# Design review of an antibody Fv against an Elizabethkingia protein

The target was the poly A polymerase head domain-containing protein from Elizabethkingia.

Target sequence: MEPKQDKLFQDLEIFDNPLLNEYCDHIYNSLADNFGNTSGIILGGSVARVLDGLTGYEPKDVDFIIKDQYVYRFFQANVRILFPEFSIVEDNMRIIIFTGIVAIELWKGGTIYATQEKLYKNKLSYIV

Starting Fv, numbered sequentially along each chain: VH: QVQLQESGPGLVAPSQSLSITCTVSGFSLTSYNVNWVRQPPGKGLEWLGMIRRGGSTAYNSALKSRLSISKDNSKSQVFLKMNSLHTDDTARYYCARNYPFLSLYWGQGTTLTVSS VL: DIVLTQSPASLSASVGETVTITCRASGNIYEVLAWYQQKQGKSPQLLVYYADDLADGVPSRFSGSGSGTQYSLKINSLQPEDFGSYYCQHQNVLQATFGGGTKLEIK

The predicted pose of the binder on its target:
């Protein structure tokens, strides 16, 4: 059985803008293609809180928490290859992708204090 | 136990094509990528390309016009094809299991000689 | 494309010495660098991955270090079984590349 290119964000319509769903799917598919699964990344921050029903506010950023140092190094080495059209900056806690819609942020795991992992519609893991 | 074994023709004339098979056991080709690497006699290692668990490929840019990598997941086989052989293609050819940017398991390699 | 420049190309050393092999990348590789040992007539064997993590079963006299574009493999207290060739390697989603190799001869 071959793994498929998943359209997880697109199929769930996480964002109204389909390009943003496509960018998030690109992140997940790139991880699956190189690590065999996506367990090293999880959606957090304000988008996760919206999915959990904790707020109705439109998020300004998309936050992913990277759970594994090797996955974080993978994104450090490859994010400019994966998104050659965007400005990308990095500080000591995160990688920021400026998509022109909202920023997508990849955070080192020890920098976000969310503790409860959940599933949105039994498909998309998030953490609040 | 993870094993990879290459098999190929041994000797091929210039301008002909190479086909080498990597047979794997102890893991699934749907879970791991496979690299192809060659080594000319007395020289260093040269990456040729890879095939990913999902079937996509990447190739050494200098060789990509002559290379094709494919696989059959149900037979646990990965195939390397190289066209338009030159004597400079004489080398030992390896396949290796690749998992996030390292190769822990290598085949023993198979020697290809390109000569008239 | 990333190019790895490995030095020295060859090295002679005595048993018990400490040796260092270097690998310079043409751009930042974010510690995504492996070191392989290859004994004559054998397949390469992984020694170090992600710049400084030892593969299982590798003696602690081997160590890797580096960041950015500069990386090193250090062998403390060189043993007779350590002679052979050493290669650094980087890989990203588009390519893999090897350094030119270092042949280590025990004298």
């Amino acid at each position: 059985m071959e793994p498929k290119q998943d359209k997880l964000f697109q199929d769930l319509e996480i964002f109204d803008n389909p390009l943003l769903n496509e960018y998030c799917d690109h992140i997940y598919n790139s991880l699956a293609d190189n690590f065999g699964n996506t367990s090293g990344i999880i959606l957090g921050g304000s988008v996760a809180r919206v999915l959990d029903g904790l707020t109705g506010y439109e998020p300004k950023d998309v936050d992913f928490i990277i759970k594994d140092q090797y996955v974080y190094r993978f994104f450090q080495a490859n994010v400019r290859i994966l998104f050659p059209e965007f400005s990308i900056v990095e500080d000591n806690m995160r990688i920021i992708i400026f998509t022109g819609i909202v920023a997508i942020e990849l955070w080192k795991g020890g920098t976000i204090y969310a503790t409860q992992e959940k599933l949105y519609k039994n498909k998309l893991s998030y953490i609040v | 136990q993870v094993q990879l074994q290459e098999s190929g023709p041994g000797l091929v004339a210039p301008s002909q094509s190479l086909s080498i098979t990597c047979t794997v056991s102890g893991f699934s080709l749907t879970s791991y990528n496979v690299n192809w690497v060659r080594q000319p006699p007395g020289k260093g290692l040269e990456w040729l390309g890879m095939i990913r668990r999902g079937g996509s490929t990447a190739y050494n840019s200098a060789l990509k016009s002559r290379l094709s990598i494919s696989k059959d997941n149900s037979k646990s086989q990965v195939f390397l094809k190289m066209n338009s052989l030159h004597t400079d293609d004489t080398a030992r050819y390896y396949c290796a299991r690749n998992y996030p940017f390292l190769s822990l398991y290598w085949g023993q390699g198979t020697t290809l000689t390109v000569s008239s | 494309d990333i190019v790895l420049t490995q030095s020295p190309a060859s090295l002679s050393a005595s048993v018990g010495e400490t040796v260092t092999i270097t690998c310079r990348a043409s751009g930042n590789i974010y510690e995504v660098l492996a070191w392989y040992q290859q004994k004559q007539g054998k397949s390469p064997q992984l020694l170090v991955y992600y710049a400084d993590d030892l593969a299982d079963g590798v003696p602690s006299r081997f160590s890797g270090s580096g960041s950015g574009t500069q990386y090193s493999l250090k062998i403390n207290s060189l043993q007779p079984e350590d002679f052979g060739s050493y290669y650094c390697q980087h890989q990203n989603v588009l390519q893999a590349t090897f350094g030119g190799g270092t042949k280590l001869e025990i004298k």

Binding was never measured; all structures and outcomes here were computed predictions.

## VH Thr30Phe

VH Thr30, in CDR-H1, had no consistent contact with the target. After Thr30Phe, the binder was predicted to bind about as before. Phenylalanine found no lasting partner either, suggesting that the position lay outside the interface, and the starting design remained the current lead.

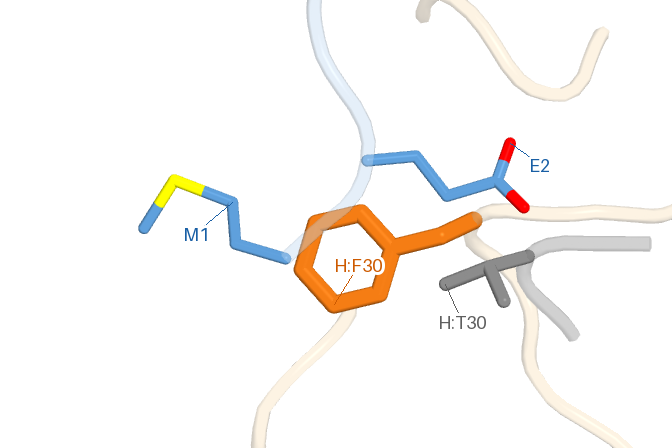
VH Thr30Phe with target Met1 and Glu2, showing the old side chain in gray, the new one in orange and target residues in blue. These views use one predicted model apiece and draw its polar contacts as dashes; only those that persist from model to model count as bonds in the text.

## VL Tyr30Asp

VL Tyr30, in CDR-L1, lay against target Gln76 and Ala77. Set against the current lead, the aspartate mutant was far inferior in predicted binding. It could not be placed reliably on the target. A short, charged side chain was probably a poor replacement for a ring covering a helix surface.

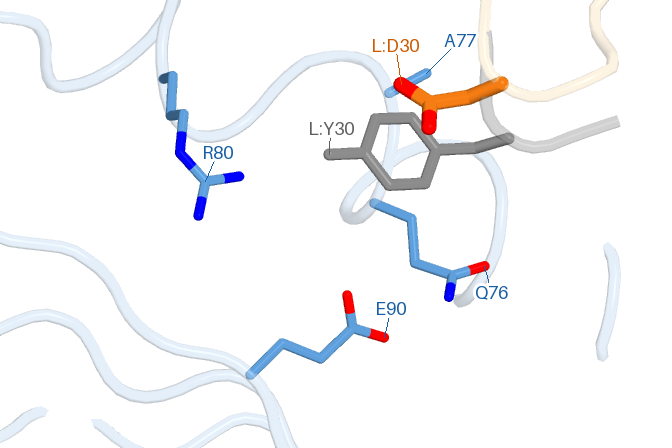
VL Tyr30Asp with target Gln76, Ala77, Arg80 and Glu90.

## VL Leu94Trp

VL Leu94, in CDR-L3, made a hydrophobic contact with target Ile81. With tryptophan there, the binder was predicted to be much weaker than the current lead. No dependable complex emerged, so crowding by the larger indole was only a possible explanation.

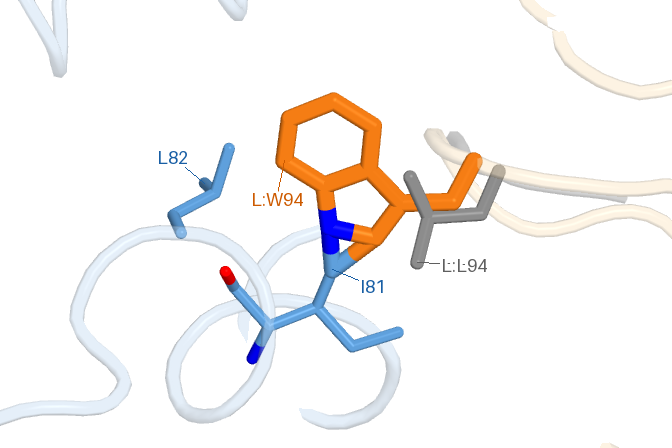
VL Leu94Trp with target Ile81 and Leu82.

## VH Arg52Tyr/VL Val32Thr

VH Arg52, in CDR-H2, only grazed target Asp33, while VL Val32, in CDR-L1, brushed target Arg73 and Ala77. The paired substitutions were likely an improvement, and this mutant became the current lead.

VH Tyr52 packed against target Asp33, whereas VL Thr32 stayed at the margin. VH Pro100 gained contact with target Asn34, and VH Tyr99 lost its hydrogen bond to the backbone of target Phe35. The new ring's packing may have helped, but this mutant alone could not separate the substitutions.

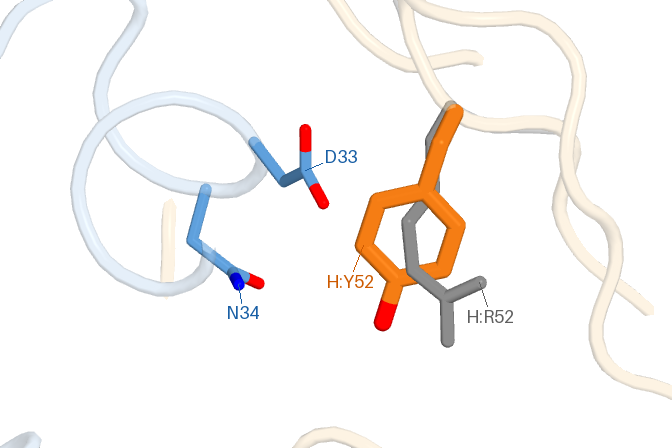
VH Arg52Tyr with target Asp33 and Asn34.

## VH Tyr52Arg

This reversion removed the VH Tyr52 ring from target Asp33 while keeping VL Thr32. Modelled binding deteriorated. Arginine still packed against target Asp33 and even hydrogen-bonded to Asn34, so the contacts alone did not explain the loss. The comparison did isolate a benefit from tyrosine, perhaps because a rigid ring costs less to immobilize than a flexible chain.

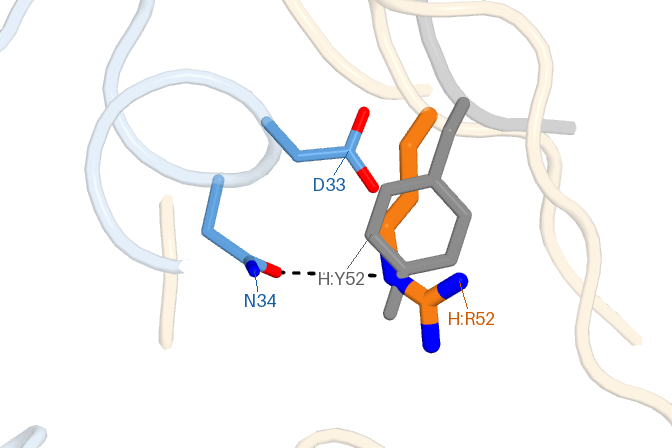
VH Tyr52Arg with target Asp33 and Asn34.

## VH Asn33Tyr/VH Pro100Asn

VH Asn33, in CDR-H1, hydrogen-bonded to the backbone of target Asp33, and VH Pro100, in CDR-H3, rested on target Asn34 and Phe35. The predicted outcome of replacing both was a loss of affinity.

VH Tyr33 hydrogen-bonded to target Asn34, while VH Asn100 formed a backbone-to-backbone bond with that residue and still touched target Phe35. VH Arg53 gained packing on target Ala32, and VH Tyr99 recovered its bond to the target backbone. These additions may not have repaid the cost of burying polar groups or losing proline's rigidity, though neither substitution could be singled out.

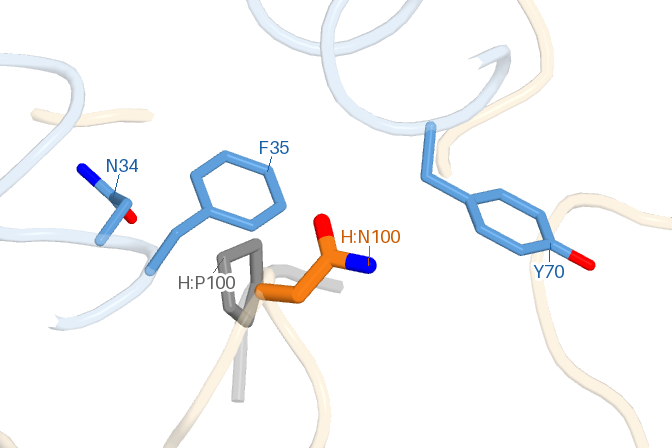
VH Pro100Asn with target Asn34, Phe35 and Tyr70.

## VL Val93Ile

VL Val93, in CDR-L3, sat among target Phe74, Asn78 and Ile81, with its backbone hydrogen-bonded to Asn78. After Val93Ile, the binder was expected to bind much as before, and the substitution was not kept. Isoleucine preserved those contacts and reached target Leu82, while framework residue VL Tyr49 met target Tyr70. The site apparently had room for the extra carbon without rewarding it.

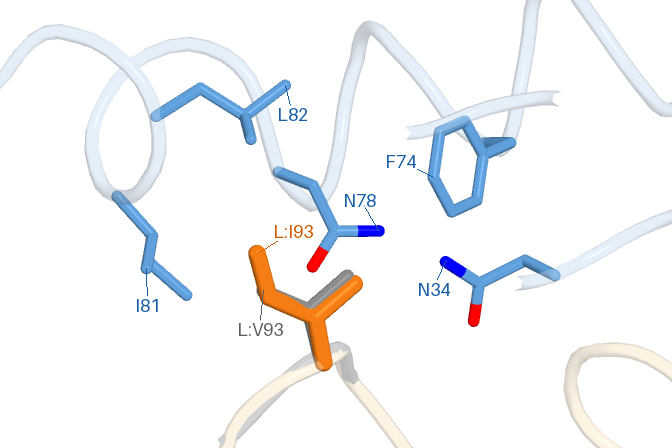
VL Val93Ile with target Asn34, Phe74, Asn78, Ile81 and Leu82.

## VH Gly54Asp/VL Tyr50Arg

VH Gly54, in CDR-H2, scarcely reached target Pro3, and VL Tyr50, in CDR-L2, leaned on target Tyr70. Compared with the current lead, the double mutant's computed binding was greatly inferior. Its placement was too uncertain to assign contacts. Either new charge might have been repelled, the aspartate by target Asp33 or the arginine by target Arg73.

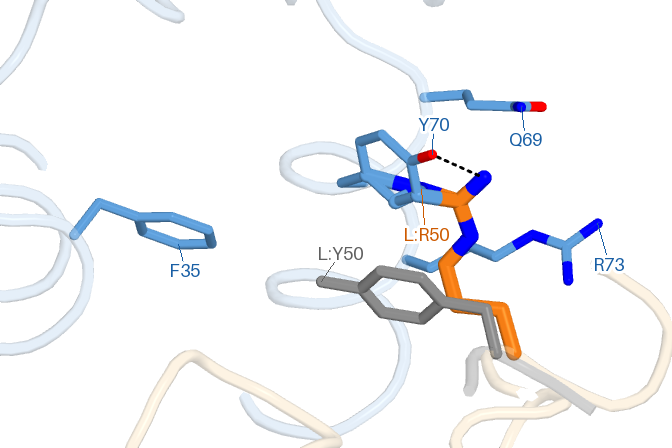
VL Tyr50Arg with target Phe35, Gln69, Tyr70 and Arg73.

## VH Pro100Leu

VH Pro100 contacted target Asn34 and Phe35. Leucine in its place gave a weaker predicted binder than the current lead. It retained only the Phe35 contact, although VH Phe101 picked up target Asn34. Proline's compact ring probably shaped CDR-H3 in a way that hydrophobic bulk could not reproduce.

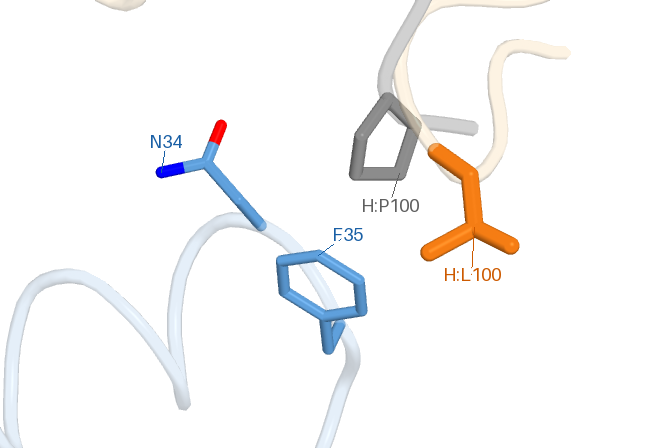
VH Pro100Leu with target Asn34 and Phe35.

## VH Ser31Ala/VH Tyr52Asp

VH Ser31, in CDR-H1, had no stable target partner, while VH Tyr52 lay on target Asp33. Together the substitutions were likely a major setback. VH Ala31 remained unengaged, and VH Asp52 hardly touched target Asp33. Losing the ring and bringing like charges together seemed the likelier cause, although the alanine was not tested alone.

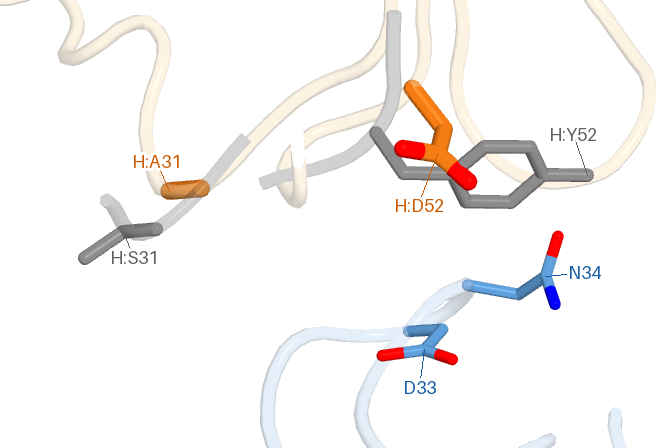
VH Ser31Ala/VH Tyr52Asp with target Asp33 and Asn34.

## VH Tyr52Gly

This substitution removed the VH side chain that covered target Asp33. Predicted binding deteriorated. Glycine made no persistent contact, supporting the inference that the ring's packing mattered, though added loop flexibility could also have contributed.

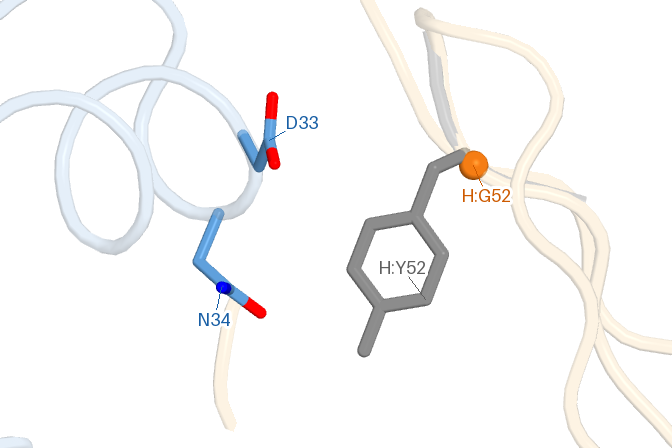
VH Tyr52Gly with target Asp33 and Asn34.

## VH Tyr52Thr/VH Gly54Ile

In the current lead, VH Tyr52 pressed on target Asp33 and VH Gly54 skimmed target Pro3. The prediction for this pair of substitutions was reduced affinity. VH Thr52 only brushed target Asp33, and VH Ile54 packed against it instead. VL Tyr49 gained contact with target Tyr70, but VH Asn33 lost its hydrogen bond to the target backbone. Bulk elsewhere in CDR-H2 apparently did not compensate for the tyrosine.

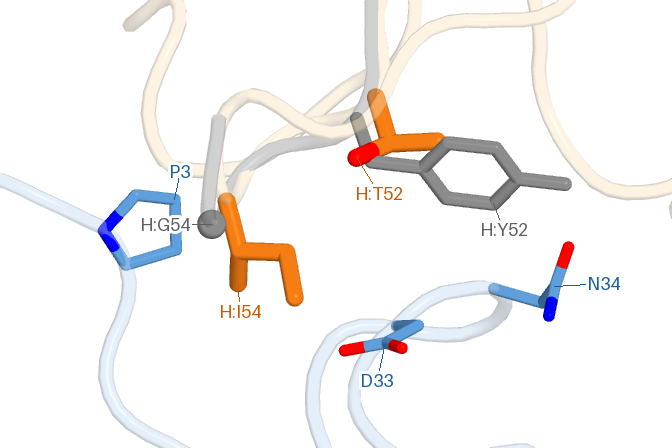
VH Tyr52Thr/VH Gly54Ile with target Pro3, Asp33 and Asn34.

## VL Asn92Thr/VL Val93Ile

In CDR-L3, VL Asn92 touched target Ile81, and VL Val93 touched target Phe74, Asn78 and Ile81. After both substitutions, the binder was predicted to bind more tightly, and it became the current lead.

VL Thr92 stayed on target Ile81, VL Ile93 again added target Leu82, and VL Thr32 now packed against target Arg73. Because Val93Ile alone had been neutral, the gain pointed to Thr92, by itself or with Ile93. Threonine's methyl group may have suited the nonpolar target Ile81 better than an amide did.

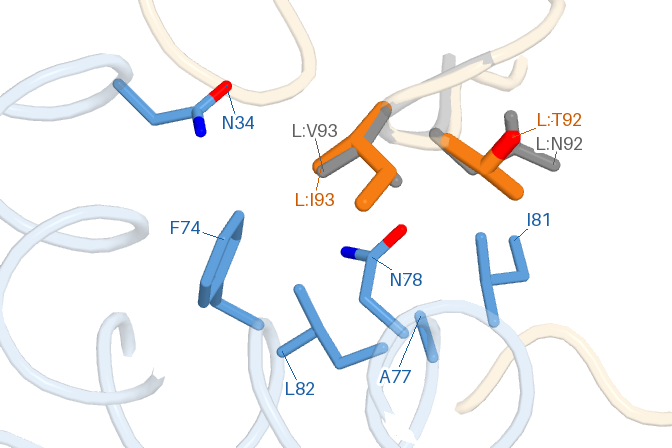
VL Asn92Thr/VL Val93Ile with target Phe74, Ala77, Asn78, Ile81 and Leu82.

## VL Tyr50Leu

VL Tyr50 now lay against both Tyr70 and Arg73 of the target. Set against the current lead, the leucine mutant had superior modelled binding and was carried forward.

Leucine kept both contacts. VH Tyr99 and VH Phe101 gained packing on target Tyr70, which also formed a hydrogen bond with the VH Pro100 backbone and lost its bond to VL Asp53. The smaller side chain probably let the target's ring settle against CDR-H3.

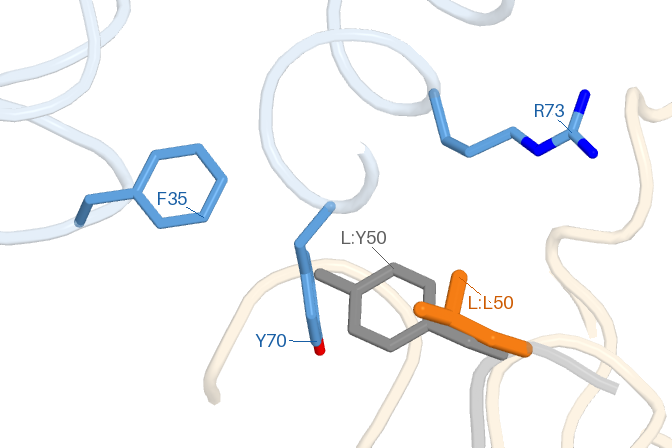
VL Tyr50Leu with target Phe35, Tyr70 and Arg73.

## VH Pro100Leu on the VL Leu50 background

VH Pro100 now touched target Asn34, Phe35 and Phe74, besides bonding through its backbone to target Tyr70. With leucine substituted, predicted binding deteriorated sharply. No trustworthy bound arrangement was obtained. The penalty exceeded the earlier one, plausibly because more of the interface had come to depend on this loop's shape.

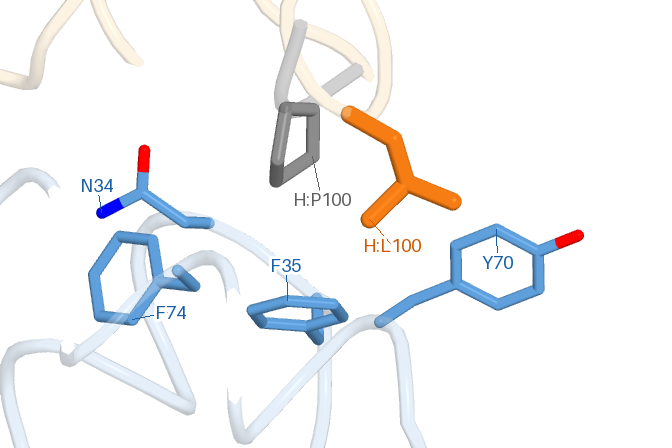
VH Pro100Leu with target Asn34, Phe35, Tyr70 and Phe74.

## VH Gly54Arg

VH Gly54 made only glancing contact with target Glu2 and Pro3. For the arginine mutant, the predicted outcome was essentially unchanged affinity, so glycine stayed. Arginine formed salt bridges with target Asp6 and Asp33 and a hydrogen bond to target Asn29. The costs of desolvating and ordering a long side chain may have cancelled their benefit.

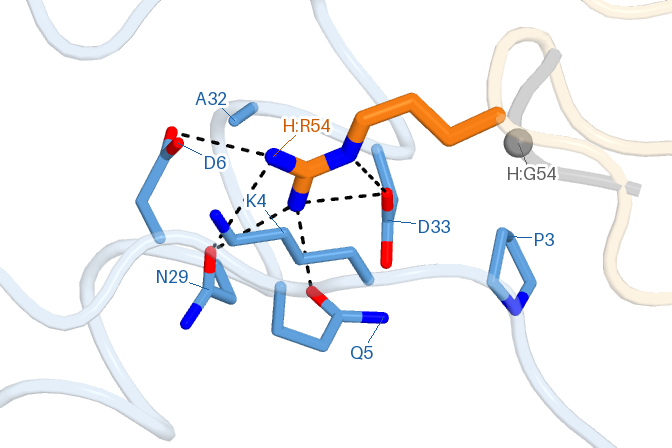
VH Gly54Arg with target Pro3, Asp6, Asn29 and Asp33.

## VH Arg52Tyr with VL Val32Thr/Tyr50Leu/Asn92Thr/Val93Ile

The best design overall carried these five substitutions. It was predicted to bind far better than the starting Fv, with a confidently modelled interface.

Final Fv: VH: QVQLQESGPGLVAPSQSLSITCTVSGFSLTSYNVNWVRQPPGKGLEWLGMIYRGGSTAYNSALKSRLSISKDNSKSQVFLKMNSLHTDDTARYYCARNYPFLSLYWGQGTTLTVSS VL: DIVLTQSPASLSASVGETVTITCRASGNIYETLAWYQQKQGKSPQLLVYLADDLADGVPSRFSGSGSGTQYSLKINSLQPEDFGSYYCQHQTILQATFGGGTKLEIK

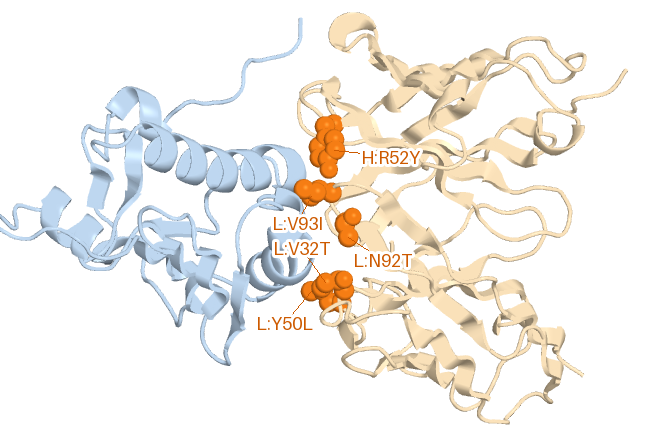
The final complex, with the target in pale blue, the binder in pale orange and side chains differing from the start as orange spheres.

## What the predictions favored

Around target residues 32 to 36, the predictions favored tyrosine at VH 52 over arginine or glycine. In the final model it covered target Asp33 and Asn34 and hydrogen-bonded to the latter, while VH Asn33 and VH Arg53 bonded to the target backbone. Compact, rigid VH Pro100, flanked by aromatic VH Tyr99 and VH Phe101, linked this patch to target Tyr70 and Phe74.

Along the target's helical surface from Tyr70 to Leu82, they favored leucine over tyrosine at VL 50, a retained ring at VL 30, and moderately sized VL Thr92, Ile93 and Leu94 around target Ile81. VL Glu31 supplied a salt bridge to target Arg73, although that position was never varied.

The predictions argued against replacing VH Pro100, removing the ring at VH 52, or placing aspartate at VL 30 or tryptophan at VL 94. Aspartate at VH 52 or VH 54 and arginine at VL 50 were also suspect, though tested only in double mutants. Overall, well-fitted packing was favored, and extra hydrogen bonds or salt bridges did not by themselves improve predicted binding.